The target is a polymerase nucleotidyl transferase domain-containing protein from Rhodospirillales, and the sequence shown may be one domain of it. Enzymes of this broad family typically use clustered acidic residues to hold the metal ions needed for nucleotide transfer. Everything here, structures and outcomes alike, is computed; no assay has measured any of it.

Target sequence: MRATVPPDLLDSVVAFFQPQRVILFGSRARGDDGADSDVDLLVVVDDDTPAEKVTLQAGYESRRSYRKAVDVIPVRDSVFRKKRNIVGTLSFSAAHDGVVVYERS

The binder is an 86-residue minibinder, and it begins as this incumbent: SELRREYFRLLRRSLRALAEWIRRRGIPVSPELEDLINVRPEDLDEEFAEQVRDLAEKVSDPGIRSFIENFLEILEEYLEFEKREQ

Backbone model:
């Protein structure tokens, strides 16, 4: 089984954030989604990323031309490392159930 | 606006995740926790955020606290967005 993210969506998110990695999580990553399941992307960015780019608004802007429901959520690398072991966080879900769909070379 | 709708979608998701966590573990739900899980969009304001902060401080279960704090992070960004729209 293989995680699927529309290539145009992923390309837009990567171009916007220039991230360390992008992690698909939620029902799509677990493979128990229907055809219309939401796409959930955790975007791990460098710690020195400007604060205005580490917001839910920035996530929306990175994919605003994509018409289906999608969550794009940026997180600083240090925050991801801290929260990946804390149940209830998006970083925990991404680390435990997620699939890395992009990683910086 | 579309961004407002996106905030509401994320907020609802975080609450559904909390409710599912509680349901699967058979944890008793306090009235305050039930009010949080069932909050309506029109009730999302600074007063509610303060109630949620207070709830996060009171809950003893670290898993439930985590879910509440995740919801609170989204809510606080939404409320900041609302201030900018005025």

The target's site has three characters. Asp38, Asp40 and Asp71 form an acidic patch. Leu56, Gln57 and Tyr60 lie on a helix that offers greasy, polar and aromatic surface, with Arg63 further along. Val87 and Gly88 sit in a loop, between Lys83 and Leu90 on helices. The binder meets this site with its first and fourth helices. In the starting model, its Arg9 and Arg13 face the acidic patch, Leu3, Tyr7 and Leu10 pack nearby, and helix 4 runs from the loop to Leu56 and Gln57.

Q: On binder helix 1, Trp21 packs on the target's Val87, while Ala19 has no steady target contact. True or false: Ala19→Ile + Trp21→Tyr is predicted to make a weaker binder?

A: False; predicted binding barely shifts, and the incumbent stays. Neither new residue holds a steady target contact in the model. The packing on Val87 probably contributes little here, since losing it costs so little.

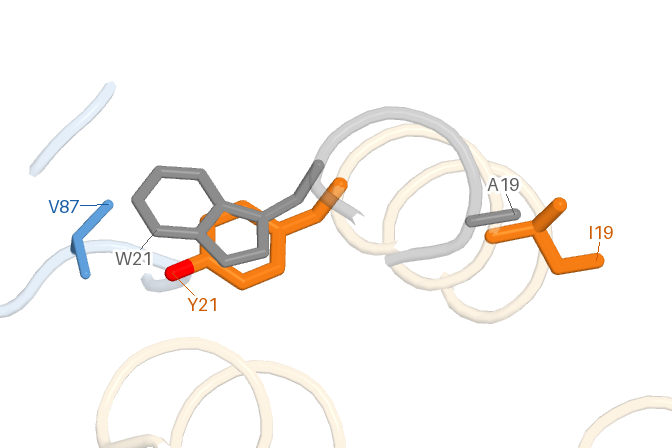
Close-up of Trp21→Tyr and Ala19→Ile near the target's Val87, with old side chains gray, new ones orange and target residues blue. Here and below, any dashes link polar atoms that lie close in one sampled model; only those that persist from model to model count as bonds in the text.

Q: On helix 4, Glu77 packs on the target's Thr55 and Leu56 and hydrogen-bonds to the backbone of Leu56 and Gln57. Arg84 hydrogen-bonds to Gln57. In the computational model, does Glu77→Ala + Arg84→Tyr tighten or loosen the complex?

A: It loosens the modelled complex, so the incumbent stays. The new side chains cannot be placed reliably, so their contacts remain unknown. A likely factor is that alanine's small, nonpolar side chain cannot replace glutamate's hydrogen bonds, though the two changes are not separated.

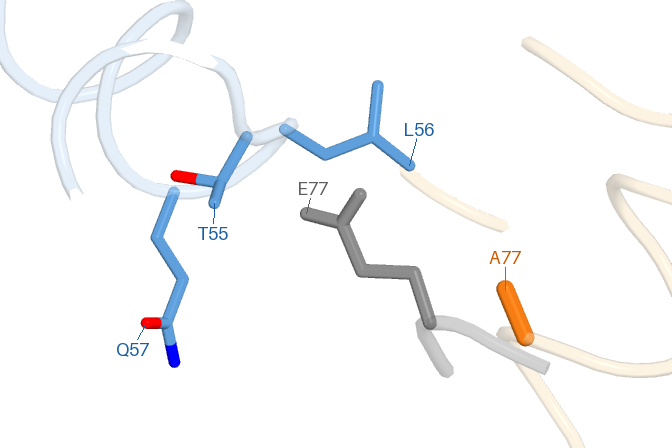
Close-up of Glu77→Ala beside the target's Thr55, Leu56 and Gln57.

Q: The same two positions, with the same old contacts, can take larger, greasier side chains. How is predicted binding affected by Glu77→Met + Arg84→Phe?

A: Negatively, and by a large margin; the incumbent is kept. The model gives no trustworthy position for either replacement. Methionine restores bulk at 77 but not hydrogen-bonding ability, which may be part of the problem.

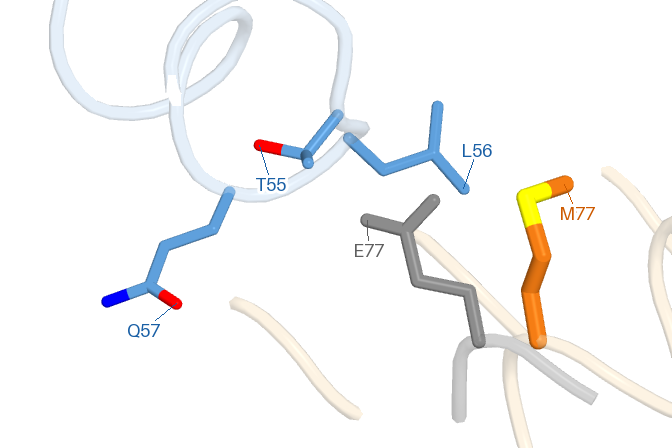
Close-up of Glu77→Met beside the target's Thr55, Leu56 and Gln57.

Q: Glu2 hydrogen-bonds to and packs on the target's Tyr60. Arg13 packs on Asp38 and forms salt bridges with Asp38, Asp40 and Asp71. Phe67, on helix 4, packs on Gly88. Is Glu2→Trp + Arg13→Gly + Phe67→Leu predicted to be tolerated without loss of affinity?

A: No, much of the predicted affinity is lost, and the incumbent remains. The new contacts cannot be read with confidence. Glycine has no charge to offer three aspartates, a plausible contributor, but three simultaneous changes leave the blame shared.

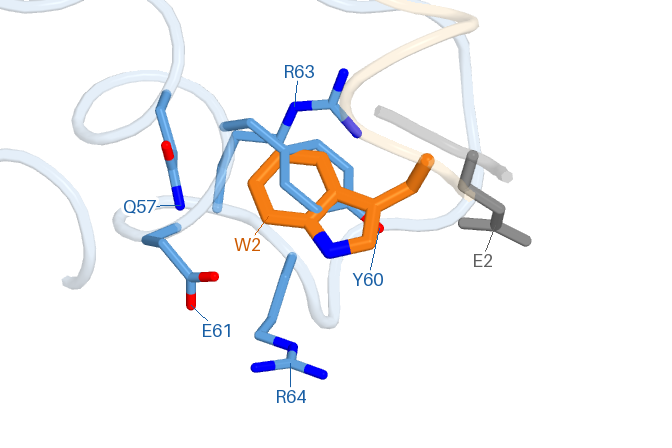
Close-up of Glu2→Trp, laid onto the earlier design's pose, with the target's Gln57, Tyr60, Glu61, Arg63 and Arg64.

Q: Leu3 packs on the target's Gln57 and Tyr60, Gly63 only grazes Val87, and Arg84 hydrogen-bonds to Gln57. Is Leu3→Ile + Gly63→Trp + Arg84→Lys expected to be affinity-enhancing or affinity-reducing?

A: Expected to be reducing, so nothing is carried forward. The model is unsure where the new side chains go. Isoleucine stays greasy and lysine stays positive, so the most drastic change is tryptophan's bulk in place of glycine; crowding there is a reasonable suspicion, not a demonstrated cause.

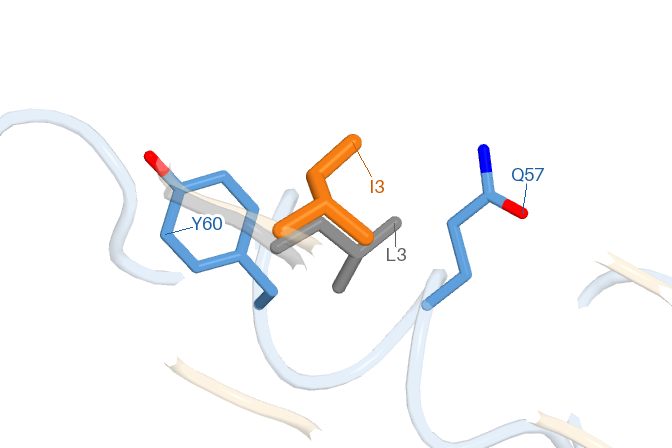
Close-up of Leu3→Ile beside the target's Gln57 and Tyr60.

Q: Phe67 packs on the target's Gly88, and Glu73 forms a salt bridge with Lys83. True or false: Phe67→Asn + Glu73→Gly is predicted to make a weaker binder?

A: False; predicted binding is about the same, and the incumbent stays. Asn67 now hydrogen-bonds to the backbone of Gly88, but Gly73 has no steady target contact, and the unchanged Ser66 loses its hydrogen bond to the backbone of Val87. Gains and losses may roughly cancel.

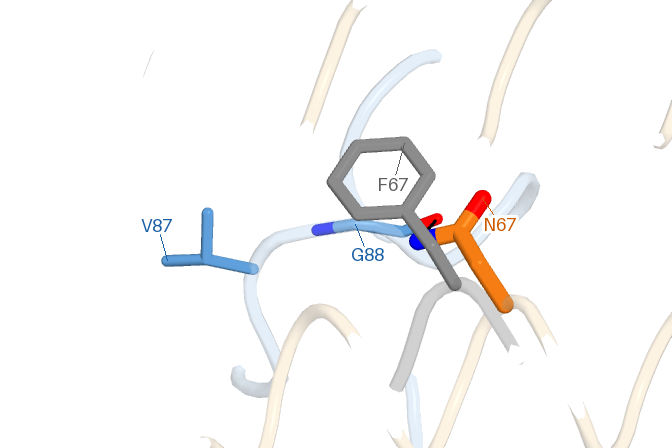
Close-up of Phe67→Asn beside the target's Val87 and Gly88.

Q: Arg13 packs on the target's Asp38 and bridges Asp38, Asp40 and Asp71, while Glu73 pairs with Lys83. In the computational model, does Arg13→Ser + Glu73→Tyr tighten or loosen the complex?

A: It loosens the predicted complex, and the incumbent holds. The replacements' contacts are left unresolved. Both changes remove a charge that faced an opposite one, which may explain the loss without showing which matters more.

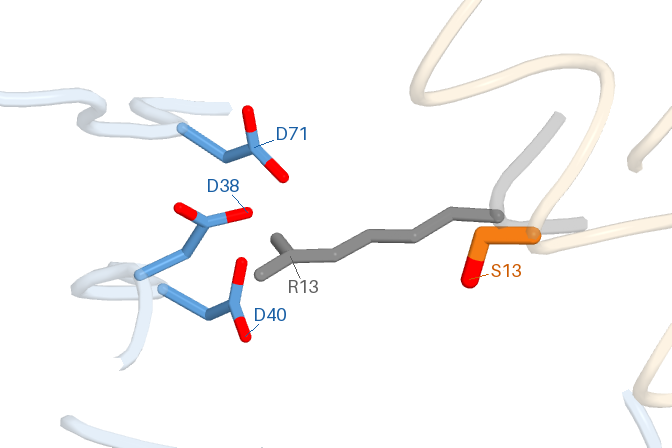
Close-up of Arg13→Ser beside the target's Asp38, Asp40 and Asp71.

Q: Phe67 packs on the target's Gly88. Glu77 packs on Thr55 and Leu56 and hydrogen-bonds to the backbone of Leu56 and Gln57. How is predicted binding affected by Phe67→Asp + Glu77→Gln?

A: Very negatively; the incumbent is unchanged. No dependable placement emerges for the new side chains. Glutamine can still hydrogen-bond, so the swap of an aromatic ring for a charged aspartate at 67 is a natural suspect, though not an isolated one.

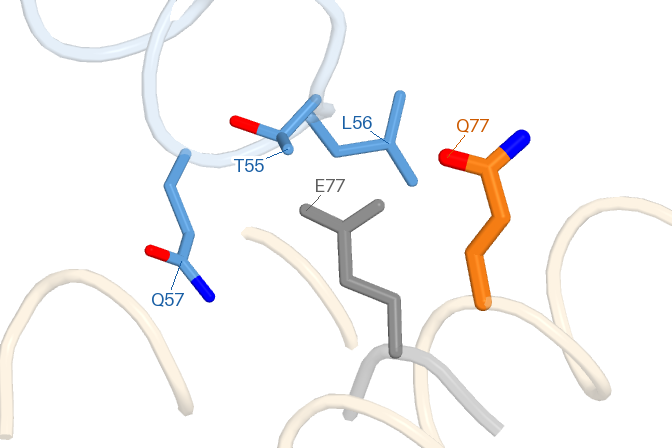
Close-up of Glu77→Gln beside the target's Thr55, Leu56 and Gln57.

Q: Glu77 has the same packing and backbone hydrogen bonds as before, and Arg84 hydrogen-bonds to the target's Gln57. Is Glu77→Leu + Arg84→Asn predicted to be tolerated without loss of affinity?

A: No, the predicted loss is large, and the incumbent stays. Again the new contacts are uncertain. Leucine can pack but cannot hydrogen-bond through its side chain, a likely handicap beside the exposed backbone of Leu56 and Gln57.

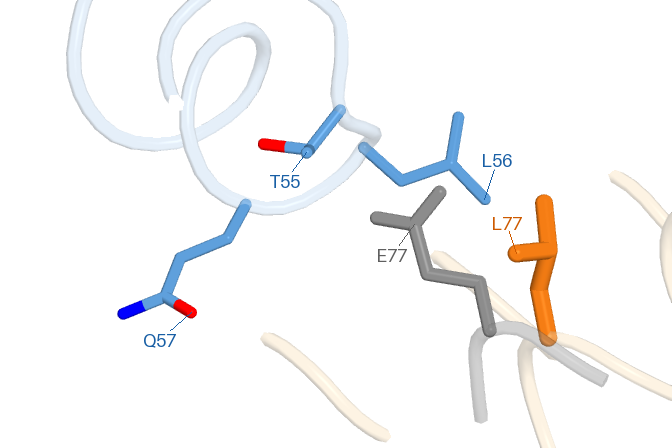
Close-up of Glu77→Leu beside the target's Thr55, Leu56 and Gln57.

Q: Phe67 packs on the target's Gly88, and Ile74, further along helix 4, packs on Leu56. Is Phe67→Thr + Ile74→Leu expected to be affinity-enhancing or affinity-reducing?

A: Expected to be strongly reducing, so the incumbent is retained. The model cannot say with assurance what the new residues touch. Ile74→Leu is a mild change in chemistry, while threonine is much smaller than phenylalanine and has no ring, so lost packing at 67 may weigh more.

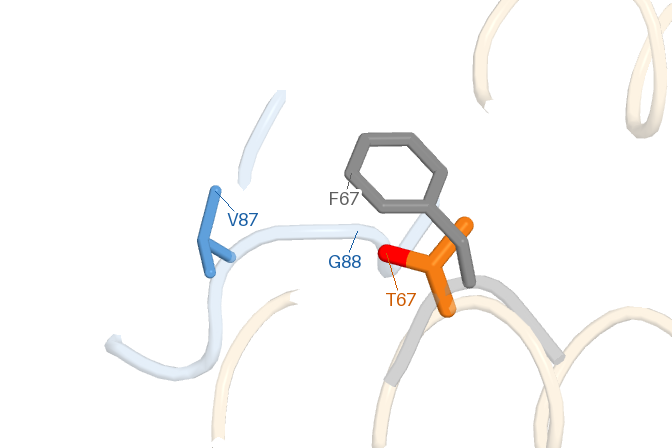
Close-up of Phe67→Thr, laid onto the earlier design's pose, with the target's Val87 and Gly88.

Q: Glu2 hydrogen-bonds to and packs on the target's Tyr60, and Ser66 hydrogen-bonds to the backbone of Val87. True or false: Glu2→Gly + Ser66→Gly is predicted to make a weaker binder?

A: False; it is predicted to be a far stronger binder, and both glycines join the incumbent. Gly2 makes only slight contact with Tyr60, and Gly66 lightly brushes Ile86, Val87, Gly88 and Thr89. The contacts alone don't explain the gain, since two hydrogen bonds disappear.

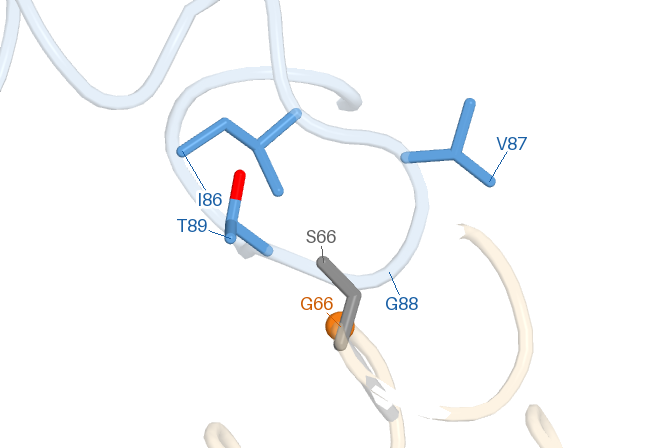
Close-up of Ser66→Gly beside the target's Ile86, Val87, Gly88 and Thr89.

Q: Leu3 packs on the target's Gln57 and Tyr60, and in the incumbent Phe67 packs on both Val87 and Gly88. In the computational model, does Leu3→Phe + Phe67→Tyr tighten or loosen the complex?

A: It loosens the predicted complex, and the incumbent stays. Phe3 adds packing on Leu56, Tyr67 keeps only Gly88, and Arg84 loses its hydrogen bond to Gln57. Phenylalanine's extra bulk may disturb the neighborhood of Gln57, but the pair leaves this open.

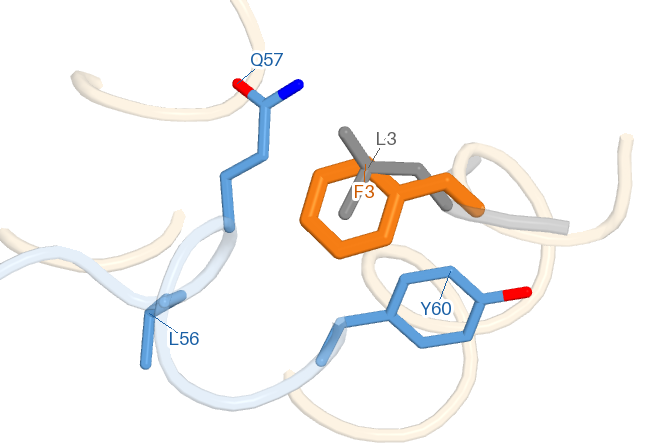
Close-up of Leu3→Phe beside the target's Leu56, Gln57 and Tyr60.

Q: Phe67 packs on the target's Val87 and Gly88, and Asn70, a turn along helix 4, lightly touches Gly88 and Leu90. How is predicted binding affected by Phe67→Tyr + Asn70→Thr?

A: Very positively; both changes enter the incumbent. Tyr67 packs on Gly88, while Thr70 hydrogen-bonds to that residue's backbone and packs on Leu90. Threonine's mix of polar and greasy character suits both contacts. Tyr67 also appears in the weaker variant with Phe3, so it does not guarantee a gain by itself.

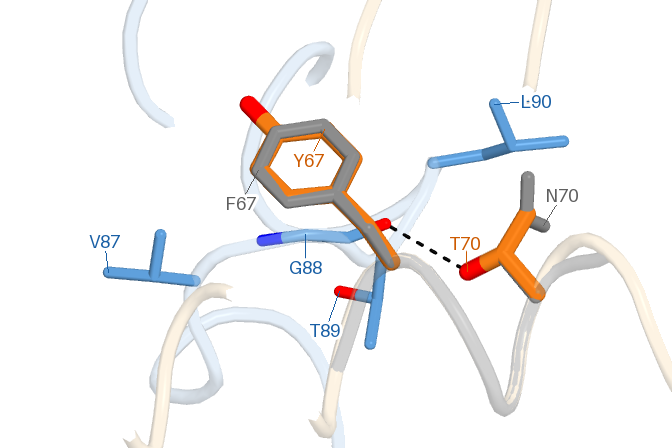
Close-up of Asn70→Thr and Phe67→Tyr beside the target's Val87, Gly88, Thr89 and Leu90.

Q: Leu3 packs on the target's Gln57 and Tyr60, and Trp21 packs on Val87. Is Leu3→Phe + Trp21→Tyr predicted to be tolerated without loss of affinity?

A: No, predicted affinity falls, and the incumbent stays. Phe3 reaches Leu56, Gln57 and Tyr60, Tyr21 keeps Val87, and Glu6 gains packing on Tyr60. Yet Arg84 again loses its hydrogen bond to Gln57, as in the other Phe3 variant. That loss may matter more than the added aromatic packing.

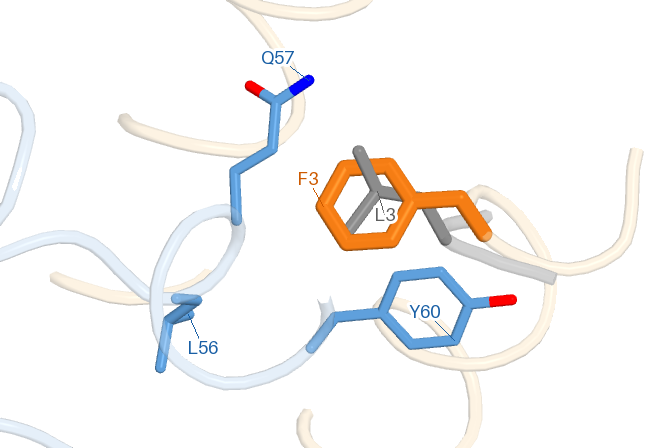
Close-up of Leu3→Phe beside the target's Leu56, Gln57 and Tyr60.

Q: Gly2 barely meets the target's Tyr60, and Gly63 lightly touches Val87 and Gly88. Is Gly2→Ile + Gly63→Ile expected to be affinity-enhancing or affinity-reducing?

A: Expected to be strongly reducing, so both glycines stay in the incumbent. Ile2 packs on Tyr60 and Ile63 on Val87, but Trp21 loses its own packing on Val87. Added bulk at 63 may displace the tryptophan, so more greasy contact is not automatically better.

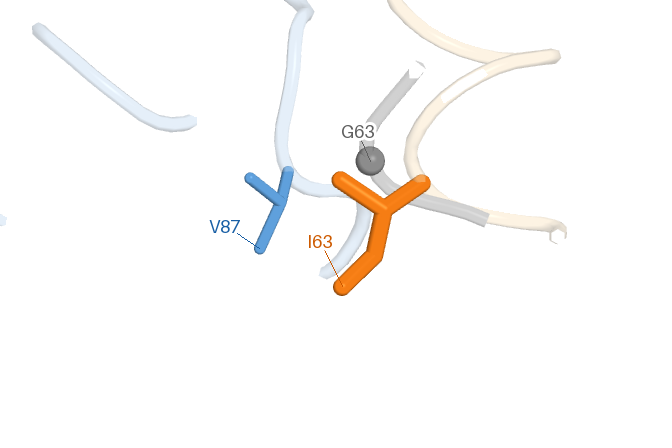
Close-up of Gly63→Ile beside the target's Val87.

Q: Arg13 bridges the target's Asp38, Asp40 and Asp71, Ser14 has no steady target contact, and Trp21 packs on Val87. True or false: Arg13→Lys + Ser14→Arg + Trp21→Tyr is predicted to make a weaker binder?

A: False; it is predicted to be a stronger binder, and all three changes are adopted. Lys13 keeps every salt bridge, Arg14 packs on Leu90, and Tyr21 still packs on Val87. Glu6 gains packing on Tyr60, while Thr70 loses its packing on Leu90. Retained positive charge at 13 and Arg14's new contact plausibly help, but their shares are unknown.

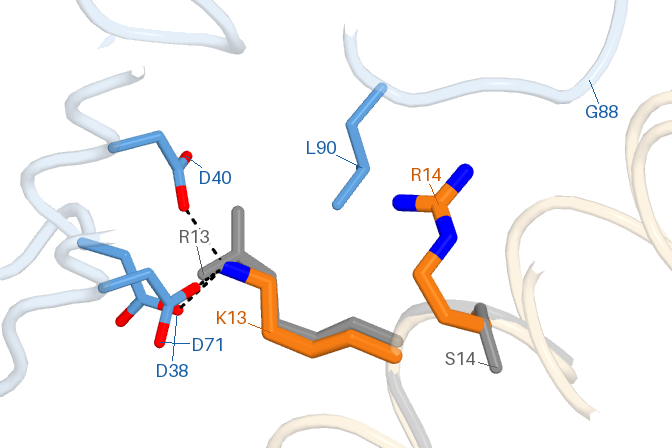
Close-up of Arg13→Lys and Ser14→Arg beside the target's Asp38, Asp40, Asp71, Gly88 and Leu90.

This last incumbent is the best design overall, predicted to bind far better than the starting one. It carries Glu2→Gly + Arg13→Lys + Ser14→Arg + Trp21→Tyr + Ser66→Gly + Phe67→Tyr + Asn70→Thr.

Final sequence: SGLRREYFRLLRKRLRALAEYIRRRGIPVSPELEDLINVRPEDLDEEFAEQVRDLAEKVSDPGIRGYIETFLEILEEYLEFEKREQ

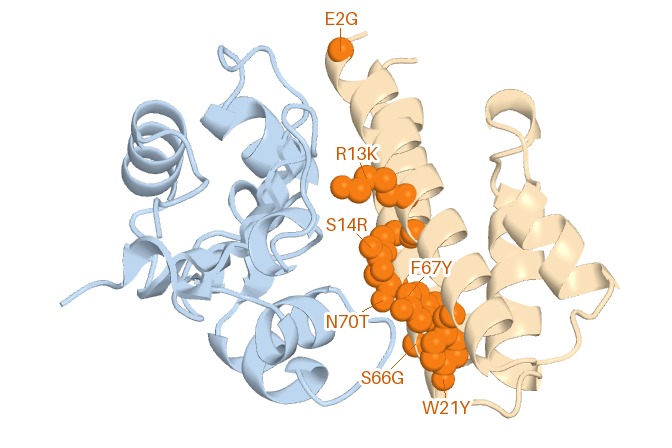
The whole final complex, with the target pale blue, the binder pale orange and the side chains that differ from the start shown as orange spheres.

Q: What does this target want from a binder?

A: The predictions favor positive charge facing Asp38, Asp40 and Asp71. Arg9 supplies it throughout, and lysine serves at 13, whereas glycine and serine there appear only in weaker variants. Leu3, Tyr7, Leu10 and Ile74 supply packing around Leu56, Gln57 and Tyr60. Leu3 is best left alone: isoleucine and phenylalanine both accompany losses.

On helix 4, the predictions favor keeping Glu77 for its backbone hydrogen bonds and Arg84 for Gln57; every replacement tried at either position sits in a weaker variant, though never alone. Near Gly88, tyrosine at 67 and threonine at 70 work well together, while aspartate, threonine and leucine at 67 accompany large losses. Glu73 pairs with Lys83, but its value is less certain, because glycine there, alongside Asn67, leaves predicted binding about level.

Small residues also have a place. Glycines at 2 and 66 arrive together with a large gain, and bulk at 2 or 63 appears only in weaker variants. The predictions therefore favor matching charge and preserving hydrogen bonds over filling every gap with greasy side chains.